Interviewer: The target is listed as NAD synthetase from the Rhizobium/Agrobacterium group, possibly just one domain of it. The binder is a nanobody, numbered sequentially along its chain.

Target sequence: MSWIYPADIEPTDYAGFVYRITNLVTGQMYIGRKYLWSKSKGKKAVQSKWQGYWGSSKELAADIKELGQDKFRREILAFYPTRAATNYAEVAYQMKLDVLTAKLEDGSFAYYNRNILARYFHKTAIDYAAGLVVRDVTGV

Starting nanobody: EVQLVESGGGLVQAGGSLGLSCSASGLTSRILIMGWYRQAPGKQREFVARITLIGVTKYADTVKGRFTISRDNAKNTVYLQMNSLKPEDTAVYYCSSFDDFARTYWGQGTLVTVSS

A model of the two together, with the target as the first chain:
Amino acid sequence: MSWIYPADIEPTDYAGFVYRITNLVTGQMYIGRKYLWSKSKGKKAVQSKWQGYWGSSKELAADIKELGQDKFRREILAFYPTRAATNYAEVAYQMKLDVLTAKLEDGSFAYYNRNILARYFHKTAIDYAAGLVVRDVTGV
Amino acid sequence: EVQLVESGGGLVQAGGSLGLSCSASGLTSRILIMGWYRQAPGKQREFVARITLIGVTKYADTVKGRFTISRDNAKNTVYLQMNSLKPEDTAVYYCSSFDDFARTYWGQGTLVTVSS
């Protein structure tokens, strides 16, 4: 299934986005990031294969294989002007949504996320404020 | 404020049927899962049934074949059709919902009494 985002936004105008993938069978979710552009041998950037990207979680990938892509929803939450802002935003979303500890109604873990690893600097946070939020999921 | 309101509880004789409904209001988010739990006096709350946004259902073994869960996504309403009721089904039935912020909401419950 295609990424869900506003039709009047051109994703390749940005460096990256933060996304949510939802298993519509179980309610489990995954918060990640994807860059729109890849570097090629230190030369001109090329557009990444973001349109077919389904995240990096092994458990999510196994469920997608078992259940089929039509049982999952891919939503872009916000676009960012730099890779650094995208990276910071991923962690900010993961922390705000409690992806390591949030539970489904039955007490099992609500997210596929297994870690949050990052070191960030004050300069990166300034660029995060310039992000284009297209679906607000933080509740703040 | 999100509120879940159950209705349809009451007294019914064994072998009878009863339909429960639950409406969610005050929503600021999408509801991914709606479900029913029940609690008999002196017992822990137990799972009865759930239904996801795309209609995938799950039932407790004790109610399979007798109870049917359904939902109306446009009305944010979940239903529980209970057939072939037994005295063991007597309990307070609670509606639940799980939204896409990973928050769970509970109704105040509706009493179902099944007499022999």

What is the site like?

Designer: It includes strands bearing Arg20, Thr22, Met29 and Arg73, a loop with Leu24 and Val25, another with Leu104 and Glu105, and Val137 near the chain's end. All structures and binding outcomes here come from computer prediction, not experiment.

Interviewer: What happens to binding when the nanobody carries Ile33 to His, Arg50 to Lys and Gly55 to Asp?

Designer: It probably improves, and this variant becomes the parent, the best design so far. In CDR1, Ile33 only grazed the target, whereas His33 packs against and hydrogen-bonds to target Glu105. In CDR2, Lys50 stays peripheral and Asp55 makes no steady contact. The hydrogen bond is a plausible cause, but no swap is isolated.

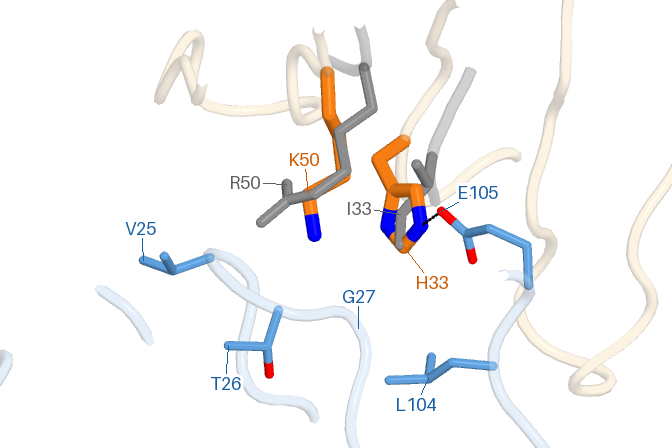
Ile33 to His and Arg50 to Lys near target Val25, Thr26 and Glu105, with old side chains gray, new ones orange and target residues blue. These views use one predicted model apiece and draw its polar contacts as dashes; only those that persist from model to model count as bonds in the text.

Interviewer: Does Thr104 to His leave the target bound more firmly than the parent does?

Designer: No, much less firmly, by prediction. This CDR3 threonine packs against target Glu105, and with histidine no reliable pose emerges. The ring may be too bulky there.

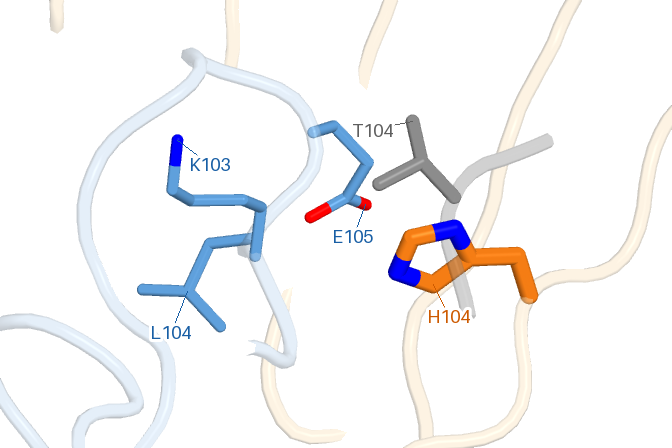
Thr104 to His beside target Lys103, Leu104 and Glu105.

Interviewer: Does Lys50 to Asn with Thr52 to Asp disrupt the association?

Designer: Yes, severely in the model, leaving no dependable pose. Binder Thr52 hydrogen-bonds to the backbone of target Leu24 and packs against Leu24 and Val25. A charge may suit that greasy loop poorly, though losing Lys50 could also matter.

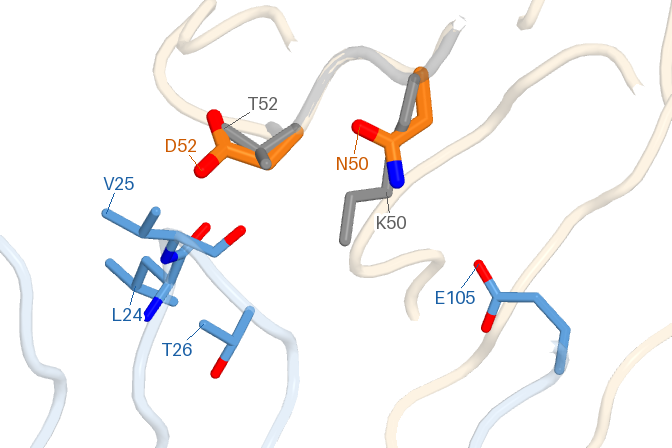
Thr52 to Asp and Lys50 to Asn, overlaid on the parent's pose near target Leu24, Val25 and Glu105.

Interviewer: What does Phe101 to Leu do?

Designer: Binding probably improves greatly, giving a new parent. In CDR3, phenylalanine rested on target Val137 and Thr138, while leucine keeps only Val137. The contacts don't explain the gain, although the smaller hydrophobic side chain may fit more easily.

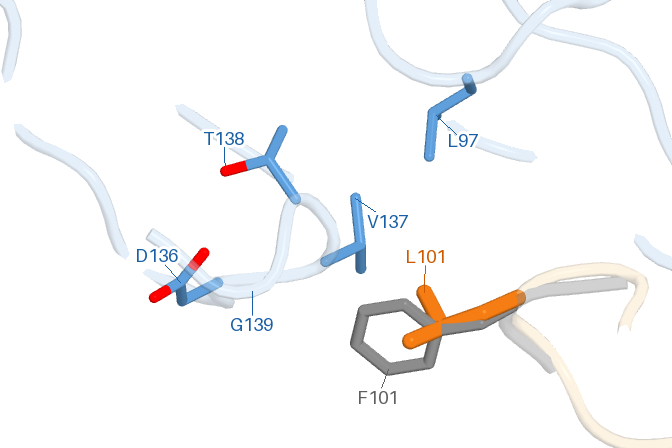
Phe101 to Leu near target Leu97, Val137 and Thr138.

Interviewer: Is the hold firmer with Leu53 to Lys and Leu101 to Asp?

Designer: No, it is predicted to be far weaker, with no trustworthy pose. Aspartate puts a charge where leucine met target Val137, and lysine might be repelled by target Arg73, which Leu53 brushes. Either could be costly.

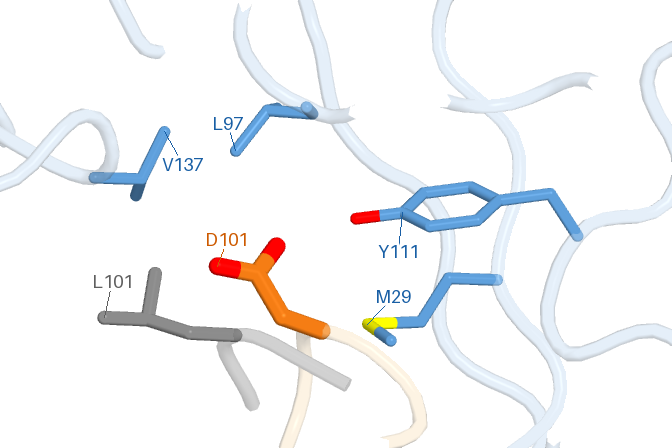
Leu101 to Asp, overlaid on the parent's pose near target Met29, Leu97 and Val137.

Interviewer: Do Val56 to Trp, Phe98 to Gly and Leu101 to Ile disrupt the association?

Designer: Yes, it is expected to suffer badly, and the model cannot place the binder confidently. Glycine removes the CDR3 ring lying on target Gly27, Met29 and Leu104. The other swaps reshape the packing on target Val25 and Val137, so blame is uncertain.

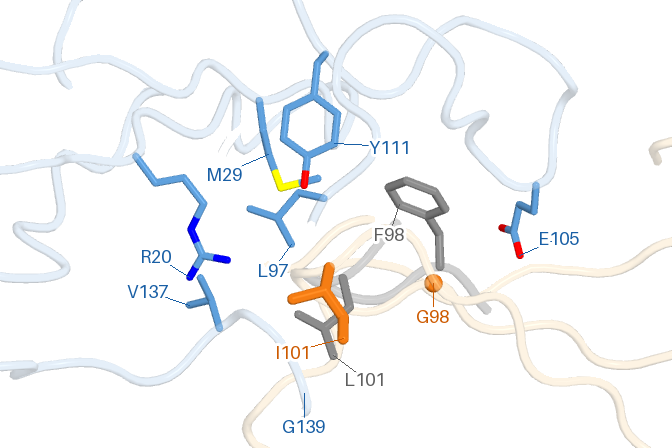
Phe98 to Gly and Leu101 to Ile near target Met29, Leu97 and Val137.

Interviewer: What happens with Leu53 to Ile?

Designer: Binding probably improves, and this becomes the parent. Leucine at this CDR2 position only skimmed target Leu24 and Arg73, while isoleucine packs against Leu24. Branching nearer the backbone may position it better.

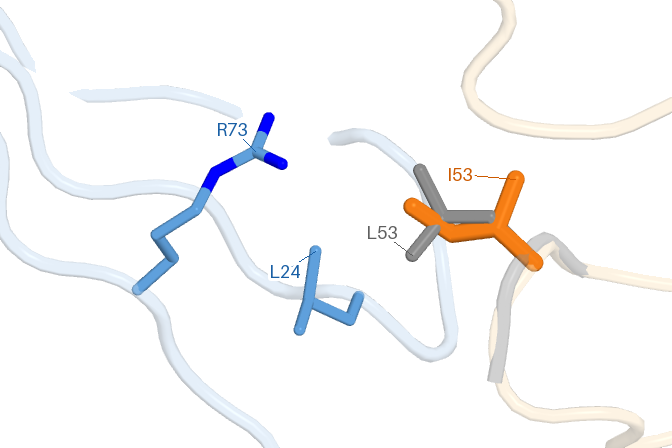
Leu53 to Ile beside target Leu24 and Arg73.

Interviewer: Do His33 to Leu, Val56 to Ile and Phe98 to Leu tighten the grip?

Designer: No, the predicted grip is much looser. Leu33 still meets target Glu105 but cannot hydrogen-bond to it. Leu98 keeps target Leu104 but loses Gly27 and Met29, and binder Leu32 loses Met29 too. Ile56 adds contact with target Lys71, and salt bridges form from binder Lys50 to Glu105 and binder Asp100 to Arg135, apparently without making up for the losses.

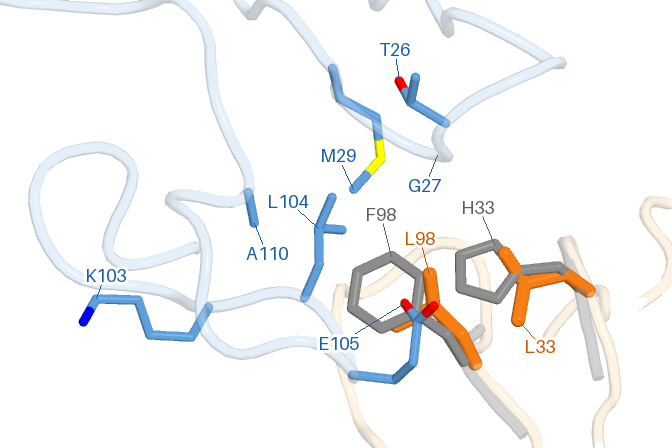
Phe98 to Leu and His33 to Leu near target Gly27, Met29, Leu104 and Glu105.

Interviewer: Does Arg30 to Glu with Ile54 to Trp disturb the association?

Designer: Yes, heavily in the prediction, with no convincing pose. In CDR1, Arg30 pairs with target Glu75 but sits close to the like charges of Arg20, Arg73 and Arg135. In CDR2, Ile54 packs against target Leu24 and Lys71, where tryptophan may be too large. This variant cannot separate the two effects.

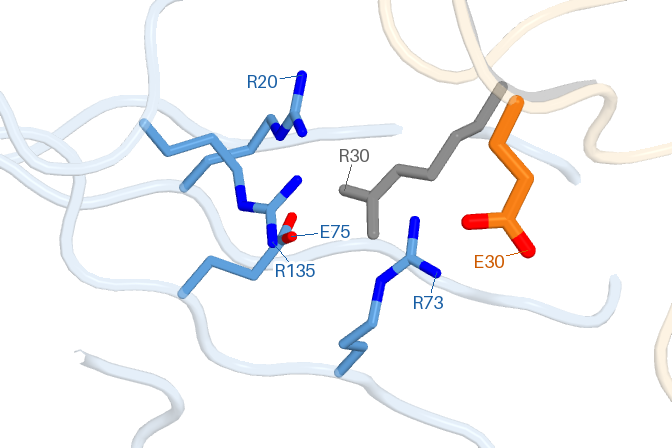
Arg30 to Glu, overlaid on the parent's pose among target Arg20, Arg73, Glu75 and Arg135.

Interviewer: What becomes of binding with Asp100 to Asn and Leu101 to Pro?

Designer: It probably deteriorates sharply, and the pose is uncertain. Binder Asp100 makes a salt bridge and a backbone hydrogen bond with target Arg20. Asparagine gives up the charge, while proline may distort CDR3 and lose the packing on target Val137.

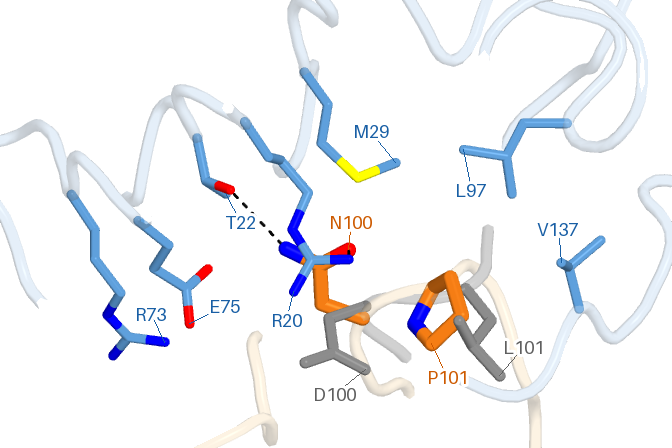
Asp100 to Asn and Leu101 to Pro near target Arg20, Met29 and Val137.

Interviewer: Is the target held more firmly with Leu32 to Asn and Ile53 to Val?

Designer: No, far less firmly in the model, which settles on no pose. In CDR1, Leu32 covers target Thr22, Gly27 and Met29, and Ile53 meets target Leu24. One swap adds polarity and the other trims a side chain, so both could erode hydrophobic packing.

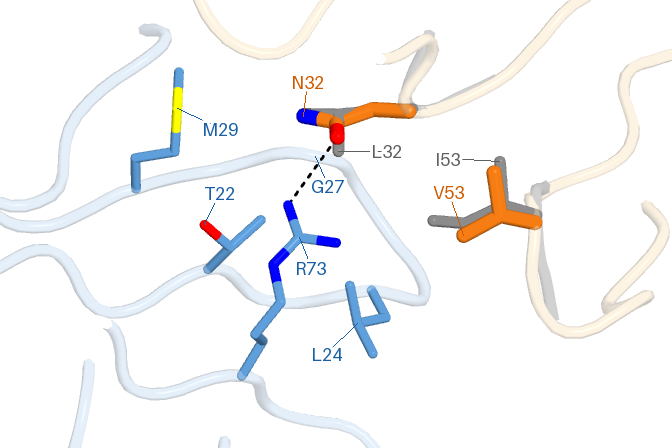
Leu32 to Asn and Ile53 to Val near target Thr22, Leu24, Gly27 and Met29.

Interviewer: Does Arg30 to Glu with Asp100 to Thr disrupt the association?

Designer: No, it is predicted to promote it, and both swaps enter the parent. Glu30 replaces a crowding of positive charges with a salt bridge to target Arg73. Thr100 loses the salt bridge to target Arg20 but keeps the packing and backbone hydrogen bond, while binder Leu32 slips off Met29. Neither swap is isolated, but the result points to Trp54 as the earlier problem.

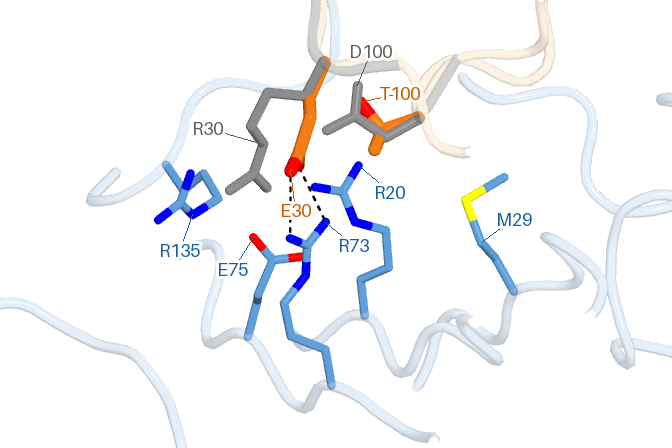
Asp100 to Thr and Arg30 to Glu near target Arg20, Arg73 and Glu75.

Interviewer: What happens with Phe98 to Met?

Designer: Binding probably deteriorates steeply, leaving no reliable pose. Methionine is hydrophobic too, but flexible and narrow. Together with the glycine and leucine variants, this suggests that target Gly27, Met29 and Leu104 favor a broad, flat ring.

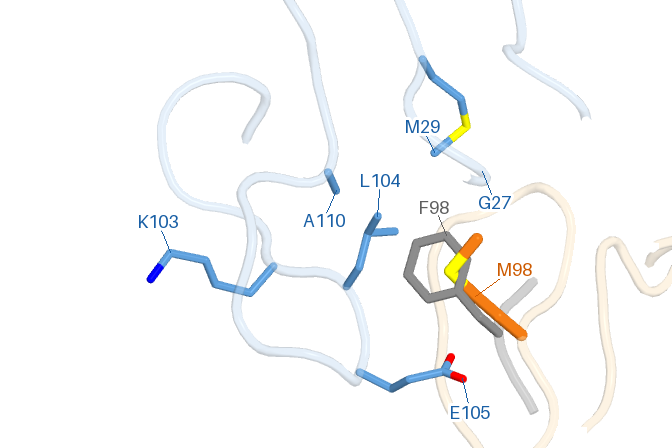
Phe98 to Met near target Gly27, Met29 and Leu104.

Interviewer: Do Thr52 to Ile, Thr100 to Asp and Ala102 to Gly give a firmer hold?

Designer: No, the computed hold is much weaker and the placement doubtful. Isoleucine removes a hydroxyl beside target Val25, and glycine may loosen CDR3. Aspartate served against target Arg20 in earlier parents, though never alongside binder Glu30. The cause is unresolved.

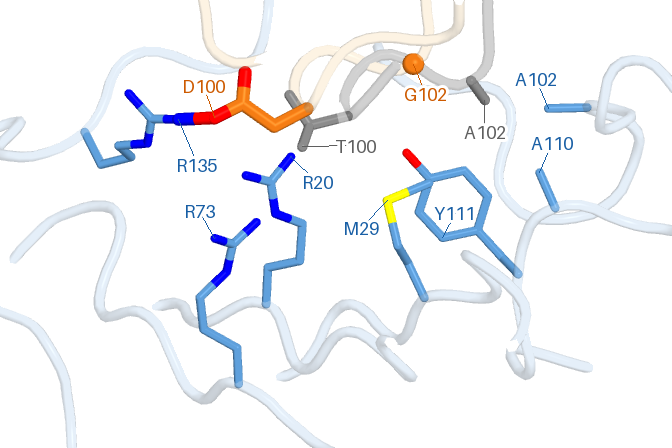
Thr100 to Asp and Ala102 to Gly near target Arg20, Met29 and Tyr111.

Interviewer: Do Ile53 to Leu, Leu101 to Asn and Thr104 to Asp upset the association?

Designer: Yes, the model predicts a large loss and finds no credible pose. Leu53 undoes an earlier gain, Asn101 offers a polar group to target Val137, and Asp104 brings negative charge to target Glu105. Any of these could contribute.

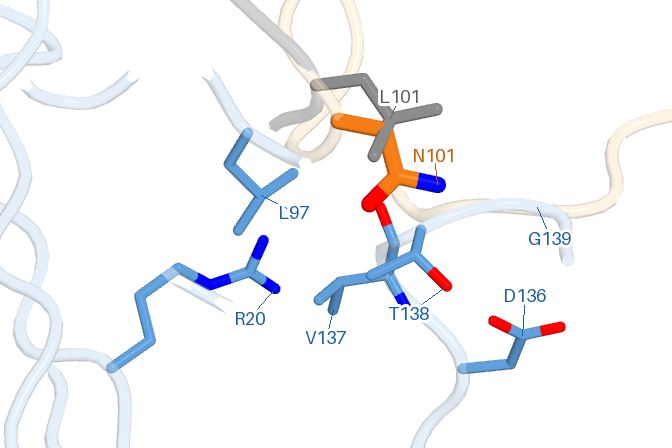
Leu101 to Asn near target Leu97, Val137 and Thr138.

Interviewer: How does binding respond to Ala102 to Tyr?

Designer: It probably worsens greatly, with no dependable pose. This CDR3 alanine lightly touches target Met29, Ala102, Lys103, Ala110 and Tyr111. Light contact need not mean spare room, and tyrosine may simply not fit.

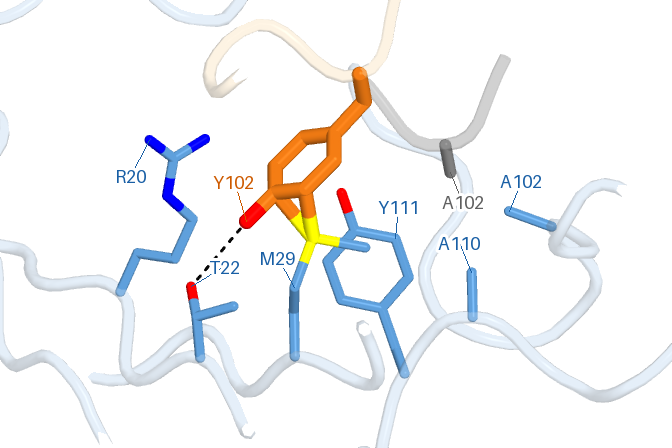
Binder Ala102 to Tyr near target Met29, Ala110 and Tyr111.

Interviewer: Does Leu32 to His bind the target more firmly?

Designer: No, far less firmly by prediction, and no clear pose remains. Leucine packs against target Thr22 and Gly27. As with asparagine, a polar side chain seems a poor substitute.

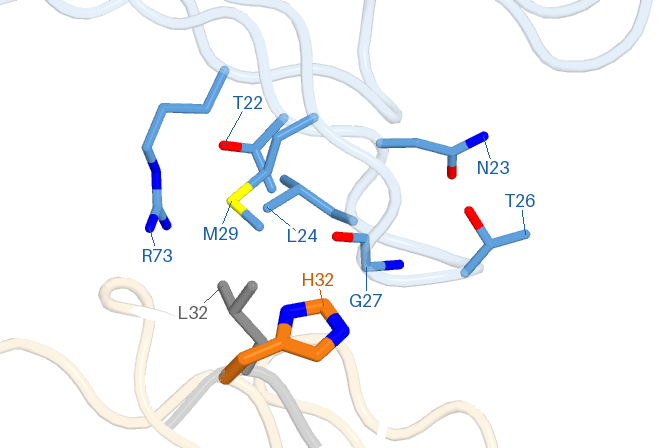
Leu32 to His near target Thr22, Gly27 and Met29.

Interviewer: Which design is best overall?

Designer: The parent carrying Glu30, His33, Lys50, Ile53, Asp55, Thr100 and Leu101. It is predicted to bind far better than the start, with a confidently modelled interface.

Final sequence: EVQLVESGGGLVQAGGSLGLSCSASGLTSEILHMGWYRQAPGKQREFVAKITIIDVTKYADTVKGRFTISRDNAKNTVYLQMNSLKPEDTAVYYCSSFDTLARTYWGQGTLVTVSS

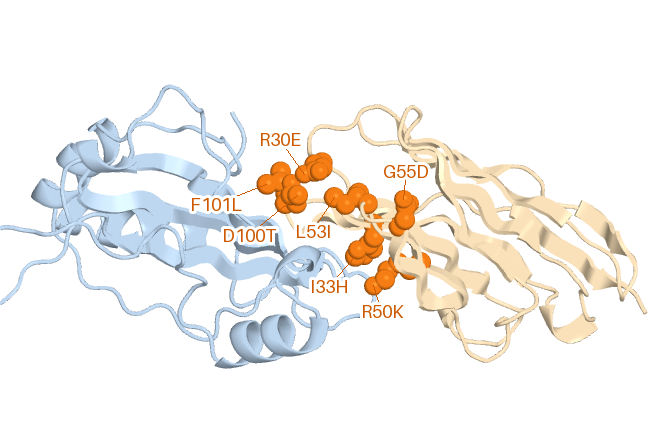
The final complex, with the target pale blue, the binder pale orange and side chains that differ from the start as orange spheres.

Interviewer: What does this target want from a binder?

Designer: The predictions favor hydrophobic packing, with Phe98 over target Gly27, Met29 and Leu104, Leu32 on target Thr22 and Gly27, and Leu101 on target Val137. They keep modest, branched side chains at binder positions 52, 53, 54 and 56, around target Leu24 and Val25.

They also favor matched polar partners, though these arrived in combined swaps: binder Glu30 with target Arg73, the backbone hydrogen bond between binder Thr100 and target Arg20, and binder His33 with target Glu105. Binder Thr104 and framework residues Tyr37 and Trp106 pack against that glutamate too.

They disfavor polar side chains at binder positions 32 and 101, giving up the ring at 98, and bulky rings at 102, 104 and probably 54.